# Replacements in a minibinder against an SIS domain-containing protein

Target, an SIS domain-containing protein from Candidatus Koribacter versatilis: MCQAIGRKLDSTRKETVMATAVYFNPVRTQFDWHRRIVDSLGLHFVATASVTETLHFMEEKFVSLVLLSNSGGYGLEDAAFPIKARHTDTKVVVLASNQAPDRLPDHVDAWICVADHEDIVRERLRAFAGSEVAVS

Starting binder: NNLTPKELLPDLKARLEAAKKKDLEGLFQIVDIFVEANKTLRQLEDPELKRRYAEFSEELKRAVVEAVRRDEERRRRAGRQ

Computed backbone of the complex, before any changes:
Amino acid sequence: MCQAIGRKLDSTRKETVMATAVYFNPVRTQFDWHRRIVDSLGLHFVATASVTETLHFMEEKFVSLVLLSNSGGYGLEDAAFPIKARHTDTKVVVLASNQAPDRLPDHVDAWICVADHEDIVRERLRAFAGSEVAVS
Amino acid sequence: NNLTPKELLPDLKARLEAAKKKDLEGLFQIVDIFVEANKTLRQLEDPELKRRYAEFSEELKRAVVEAVRRDEERRRRAGRQ
């Protein structure tokens, strides 16, 4: 049934809206490593298995980052397109064990090879997870 | 279901015609089916079928963009955003 109202948050702590990173993983491979990296960036981690599920989450949560699993051979640009069409400011990043192609798929902002050292992967993700570009 | 990408395409087109006048939910479901079908299509050596799927993809994208625009306008009027 309905849950009780949770308006009794500790007022001495700031009301930080924790941004969510969605990990799109349609073939449901293991993601413990991915969760750990995302958690270390201060983002709330959610895994989804369909574009519909992803878009439903994005309607209810502040999602700043969508991570696309490169497992399963689906068209990355086909998954990225509706996300970008609905949420133009959300970053879409591919996480893959192979190196980036010469040309990124359409609607993909970055490609990160997860075979790199964990610290490198984390720093590359940090650039997309909460950076504001300083306007010149 | 168990349809090949070639057998599935007419069904996808029929679904798109039905959904593009309604709402985003039907279009999102078509995207899911399309994404799944592409896994098989990308492994086929059938350039004509790939061309037909590319045409469908463009039609689907136009429908999604229009439906998103309508939904955003509706939400703005309702005060949600």
């Amino acid at each position: 049934m309905c849950q009780a109202i949770g308006r009794k948050l500790d007022s001495t702590r700031k009301e930080t809206v924790m941004a969510t990173a969605v990990y799109f993983n349609p073939v449901r491979t293991q993601f413990d490593w991915h969760r750990r990296i995302v958690d270390s960036l201060g983002l709330h981690f959610v895994a989804t298995a369909s574009v519909t599920e992803t878009l439903h989450f994005m309607e209810e949560k502040f999602v700043s980052l969508v991570l696309l699993s490169n497992s399963g051979g689906y068209g990355l640009e086909d998954a990225a397109f509706p996300i970008k069409a609905r949420h133009t400011d959300t970053k879409v990043v591919v996480l893959a064990s192979n190196q980036a192609p010469d040309r990124l798929p359409d609607h993909v902002d970055a490609w990160i090879c997860v075979a790199d050292h964990e610290d490198i992967v984390r720093e590359r993700l940090r650039a997309f997870a909460g950076s504001e570009v300083a306007v010149s | 279901n168990n349809l090949t990408p070639k057998e599935l395409l007419p069904d996808l087109k029929a679904r798109l015609e039905a959904a593009k006048k309604k709402d985003l939910e039907g279009l999102f479901q078509i995207v899911d089916i399309f994404v799944e079908a592409n896994k098989t299509l990308r492994q086929l050596e059938d350039p004509e079928l790939k061309r037909r799927y590319a045409e469908f993809s463009e039609e689907l994208k136009r429908a999604v963009v229009e439906a998103v625009r309508r939904d955003e306008e509706r939400r703005r009027r309702a005060g949600r955003q």

All structures and changes in binding reported here were predicted, not measured.

## Aspartate 71 to tyrosine

Asp71, on the binder's third helix, formed a salt bridge with the target's Arg86. The predicted effect of tyrosine on binding was strongly negative, and the starting design remained the running best. No reliable bound arrangement emerged, so the lost charge pair was only a possible cause.

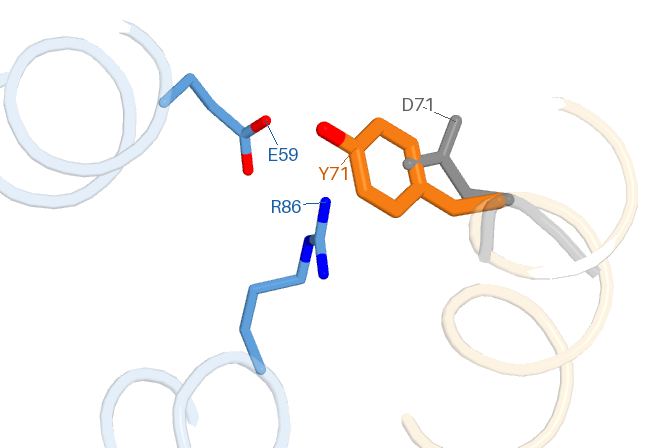
Aspartate 71 (gray) to tyrosine (orange), overlaid on the earlier pose, with target Glu59 and Arg86 (blue). Dashes in these pictures mark polar contacts in a single prediction; the discussion ignores those that don't recur across predictions.

## Glutamate 72 to arginine

Neighboring Glu72 only grazed the target's Arg86. Arginine seemed favorable to modelled binding and was carried forward. It hydrogen-bonded to the backbone of Arg86, which may have outweighed the repulsion between their positive charges.

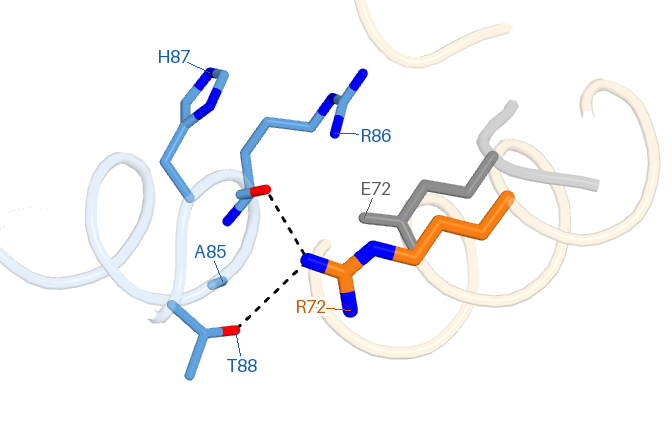
Glutamate 72 to arginine, with target Ala85, Arg86, His87 and Thr88.

## Arginine 42 to threonine

Arg42, on the binder's second helix, hydrogen-bonded to the target's loop backbone at Gly73 and Tyr74. Scoring threonine suggested poorer binding, and it was dropped. It only brushed Gly73, probably being too short to make those bonds.

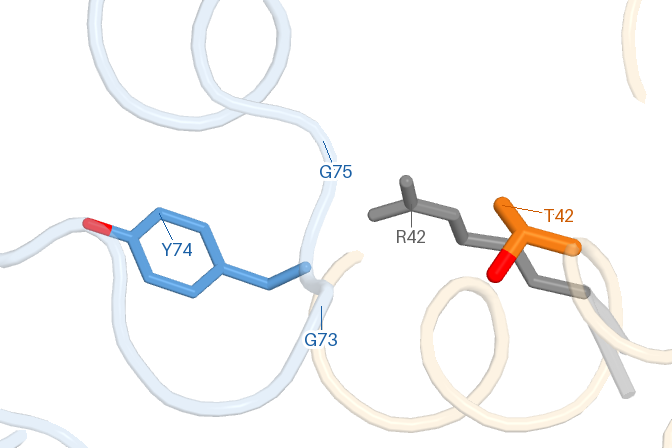
Arginine 42 to threonine, with target Gly73, Tyr74 and Gly75.

## Lysine 39 to serine and valine 64 to isoleucine

The binder's Lys39 lay against target Gly72, Gly73 and Tyr74, and its Val64 against Phe81. The computed outcome was a gain in binding, and both replacements were kept. Ser39 retained only Tyr74, Ile64 stayed on Phe81, and binder Arg72 gained a hydrogen bond to the target's Ala85 backbone. Neither replacement could be credited alone.

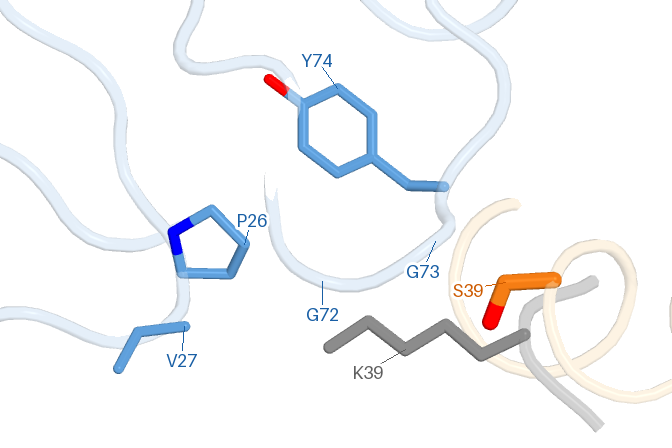
Lysine 39 to serine, with target Pro26, Val27, Gly72, Gly73 and Tyr74.

## Valine 31 to histidine

Val31, on the second helix, nestled against the target's Val51 and Pro82. Introducing histidine sharply decreased predicted affinity, and it was discarded. His31 traded Val51 for Asp78, hydrogen-bonding to its backbone, while binder Phe34 and Asn38 lost their contacts with Asp78. A larger, polar ring probably fitted this greasy spot badly.

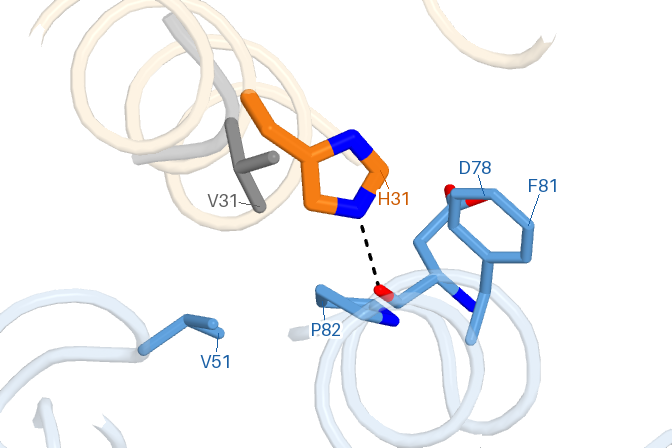
Valine 31 to histidine, with target Val51, Asp78, Phe81 and Pro82.

## Valine 68 to glutamate

Val68, on the third helix, rested against the target's Ala85 and Arg86. The glutamate replacement greatly reduced expected affinity and was not kept. Glu68 formed a salt bridge with Arg86 but left Ala85, and binder Asn38 and Arg72 lost hydrogen bonds. The charge pair apparently could not make up for nonpolar contact.

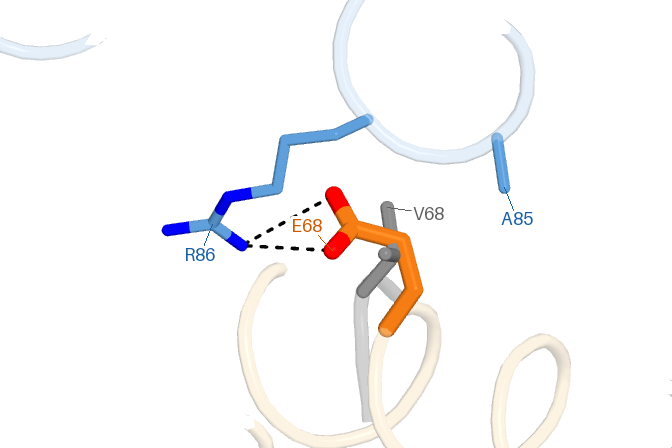
Valine 68 to glutamate, with target Ala85 and Arg86.

## Aspartate 32 to threonine

The binder's Asp32 touched target Ser50, Val51 and Thr52, hydrogen-bonding to the last two backbones and the Thr52 side chain. The computed effect of threonine on binding was negative, so aspartate stayed. Thr32 kept only the bonds to Thr52. A carboxylate likely suited the backbone NH groups at this helix start better than a hydroxyl did.

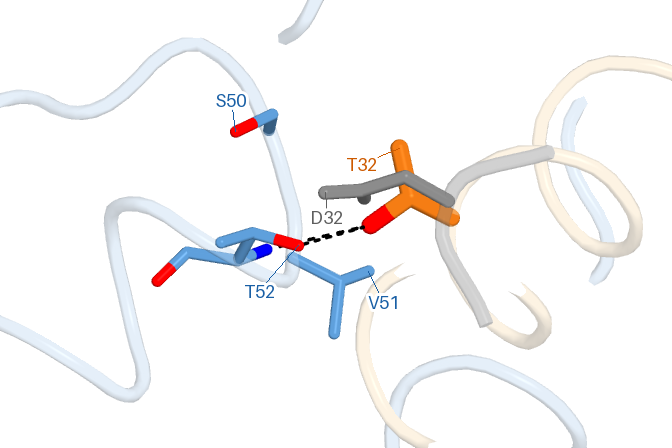
Aspartate 32 to threonine, with target Ser50, Val51 and Thr52.

## Valine 31 to lysine and lysine 61 to phenylalanine

The binder's Val31 contacted target Val51 and Pro82, and its Lys61 lay along Phe81. The pair seemed highly unfavorable to predicted binding and was set aside. The design had no dependable placement on the target. Burying a charge at position 31 was a plausible cause, though Phe61 was never tested alone.

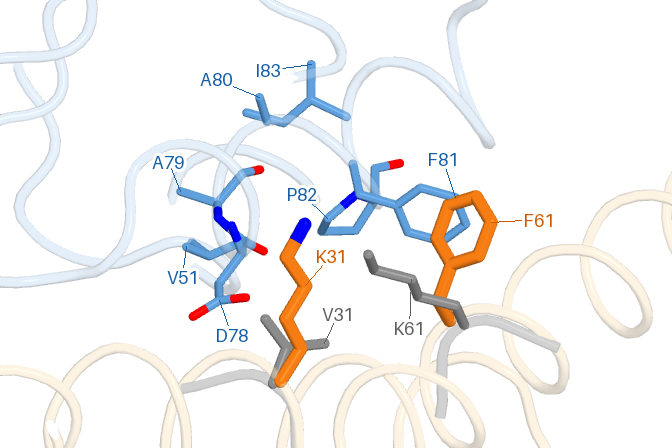
Valine 31 to lysine and lysine 61 to phenylalanine, overlaid on the earlier pose, with target Val51 and Asp78 through Ile83.

## Aspartate 32 to glutamate and arginine 42 to aspartate

Binder Asp32 held target Ser50 through Thr52, while Arg42 now only skimmed the target's Gly73 loop. Scoring the pair suggested much poorer binding, and the running best stood. Glu32 bonded only to Thr52, and Asp42 had no persistent contact. Glutamate's extra length or the charge reversal near the target's Asp78 could have been responsible.

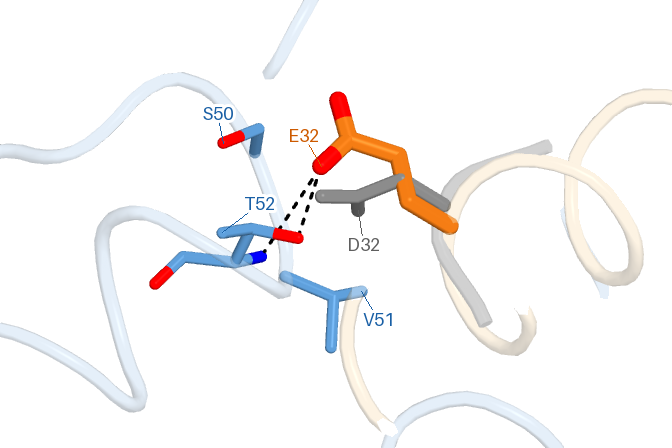
Aspartate 32 to glutamate, with target Ser50, Val51 and Thr52.

## Aspartate 32 to glutamine

Binder Asp32 bonded to both Val51 and Thr52 of the target. The predicted outcome of glutamine was a loss of binding, and it was dropped. Gln32 kept the Ser50 contact and Val51 backbone bond, but it and binder Phe28 lost their bonds to Thr52. The site appeared to prefer aspartate's short reach and charge.

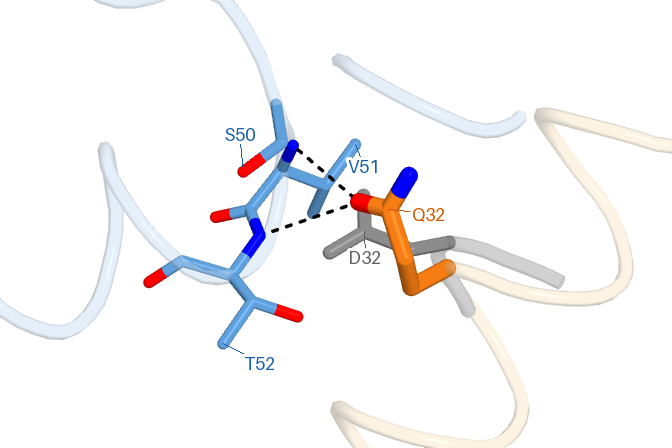
Aspartate 32 to glutamine, with target Ser50, Val51 and Thr52.

## Phenylalanine 34 to histidine and isoleucine 64 to methionine

The binder's Phe34 leaned on target Asp78, and its Ile64 on Phe81. Introducing both replacements greatly decreased modelled affinity, and neither was kept. His34 hydrogen-bonded to Asp78 and Met64 reached Pro82 as well as Phe81, while binder Asp32 and Ser39 lost contacts. These mixed changes did not clearly explain so large a drop.

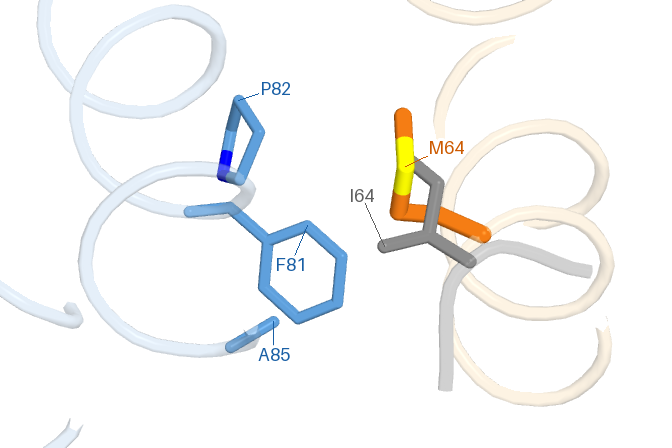
Isoleucine 64 to methionine, with target Phe81, Pro82 and Ala85.

## Aspartate 32 to serine and arginine 42 to histidine

Binder Asp32 gripped target Ser50 through Thr52, and Arg42 lightly touched the target's Gly73 loop. The double replacement strongly reduced predicted affinity and was discarded. Ser32 bonded only to Thr52, and His42 made no lasting contact. This again suggested a preference for aspartate, although His42 may have contributed.

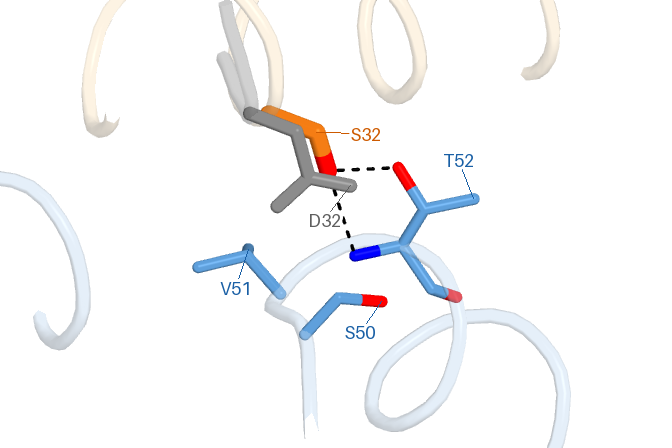
Aspartate 32 to serine, with target Ser50, Val51 and Thr52.

## Aspartate 23 to proline

Asp23, on the binder's second helix, had no consistent contact with the target. The predicted effect of proline on binding was strongly positive, and this design became the running best. Pro23 also stayed clear, but binder Leu24 gained target Glu59, and Phe28 gained His56 and Glu59. Phe28 gave up its backbone bond to Thr52, and Asp32 its Ser50 contact and Val51 bond. Proline's rigid backbone may have reseated the helix.

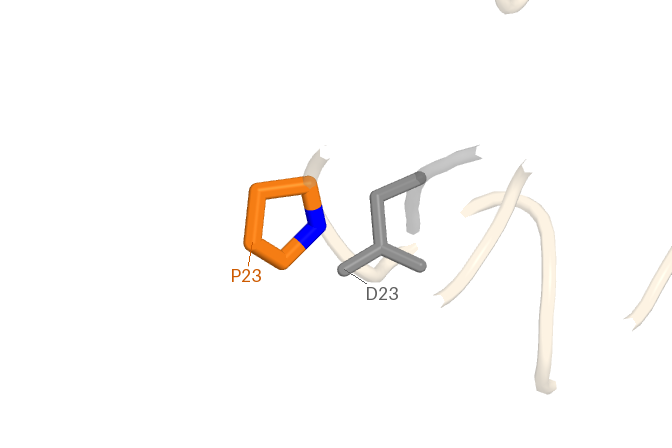
Aspartate 23 to proline, with no target residue close enough to draw.

## Isoleucine 64 to threonine and valine 65 to tyrosine

Binder Ile64 rested on the target's Phe81, which Val65 only grazed. The pair seemed inconsequential for computed binding and was not adopted. Thr64 kept Phe81, and Tyr65 lay against Phe81 and Ala85. Either the positions were tolerant or the effects cancelled.

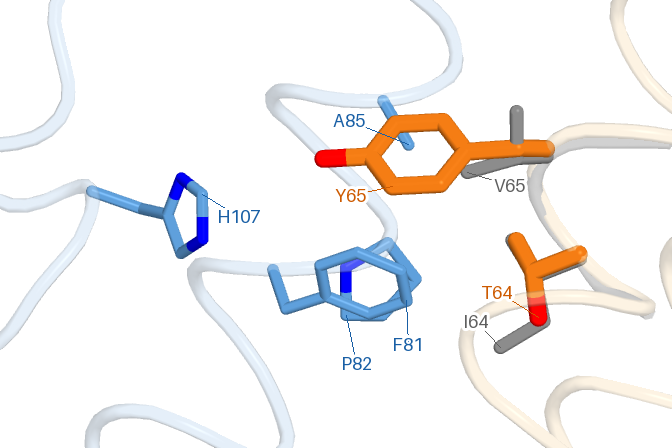
Isoleucine 64 to threonine and valine 65 to tyrosine, with target Phe81, Pro82, Ala85 and His107.

## Arginine 72 to glutamate and arginine 75 to lysine

Binder Arg72 hydrogen-bonded to the target's Arg86 backbone, and Arg75 formed a salt bridge with Glu59. Scoring the pair suggested essentially unchanged binding, so both arginines stayed. Lys75 preserved the bridge, while Glu72 scarcely reached Arg86. The backbone bond may have mattered less by now, or Lys75 may have compensated.

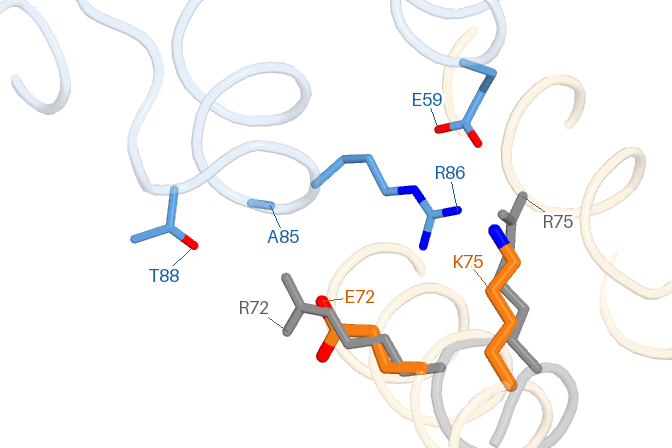
Arginine 72 to glutamate and arginine 75 to lysine, with target Glu59, Ala85, Arg86 and Thr88.

## Aspartate 71 to tyrosine, revisited

Binder Asp71 still paired with the target's Arg86. The predicted outcome of tyrosine was no real change in binding, and aspartate was retained. Tyr71 lay against Arg86 and Glu59 and hydrogen-bonded to Glu59, which binder Leu24 no longer touched. The intervening replacements had perhaps made the salt bridge dispensable.

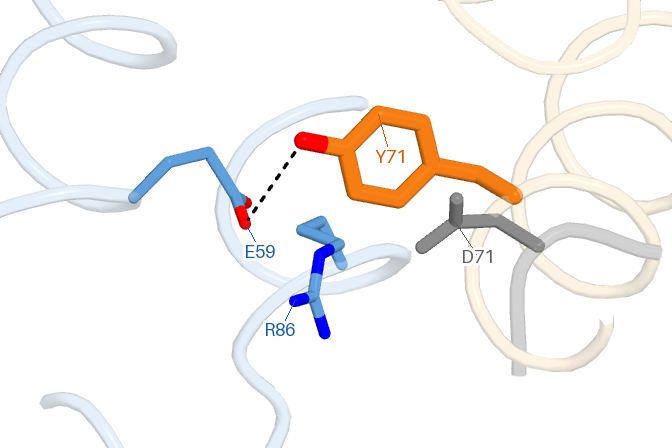
Aspartate 71 to tyrosine, with target Glu59 and Arg86.

## Arginine 42 to histidine

Binder Arg42 now lay against the target's Tyr74 and formed a salt bridge with Asp78. Introducing histidine left expected affinity about the same, and arginine stayed. His42 hydrogen-bonded to Asp78, which probably made up for the bridge.

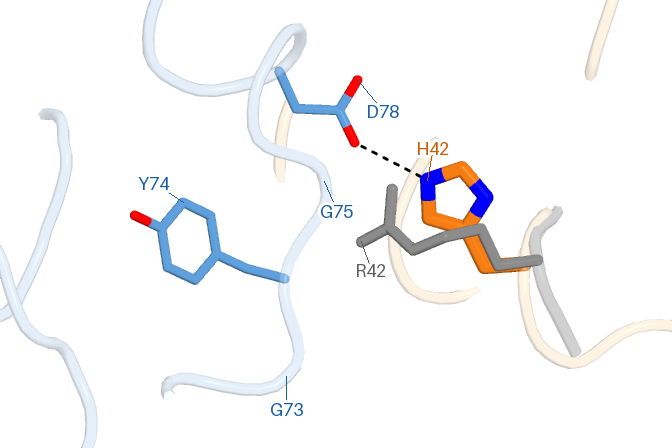
Arginine 42 to histidine, with target Gly73, Tyr74, Gly75 and Asp78.

## The final design and what the target wants

The best design carried Pro23, Ser39, Ile64 and Arg72. Its interface was confidently modelled, and its predicted binding far exceeded that of the start.

Final binder: NNLTPKELLPDLKARLEAAKKKPLEGLFQIVDIFVEANSTLRQLEDPELKRRYAEFSEELKRAIVEAVRRDRERRRRAGRQ

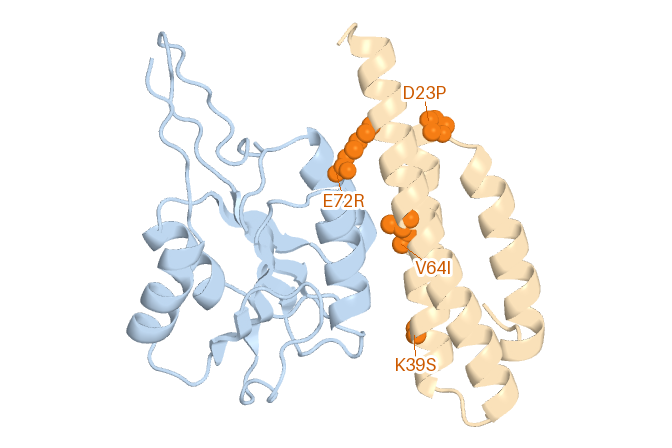
The final complex, with the target pale blue, the binder pale orange and the replaced side chains as orange spheres.

The predictions favored a nonpolar center: binder Phe28 against target Leu55, His56 and Glu59, Val31 against Val51 and Pro82, Phe34 and Ile64 against Phe81, and Val68 against Ala85. They also favored aspartate at binder position 32, bonded to target Thr52, and proline at 23, just outside the interface.

The edges were more forgiving in the final design. Binder position 42 accepted arginine or histidine facing target Asp78, 71 took aspartate or tyrosine beside Arg86, and either positive side chain at 75 paired with Glu59.

The predictions argued against bulky polar or charged residues at binder position 31, glutamate at 68, and any tested replacement of Asp32. New hydrogen bonds or salt bridges did not rescue designs that disturbed the nonpolar center.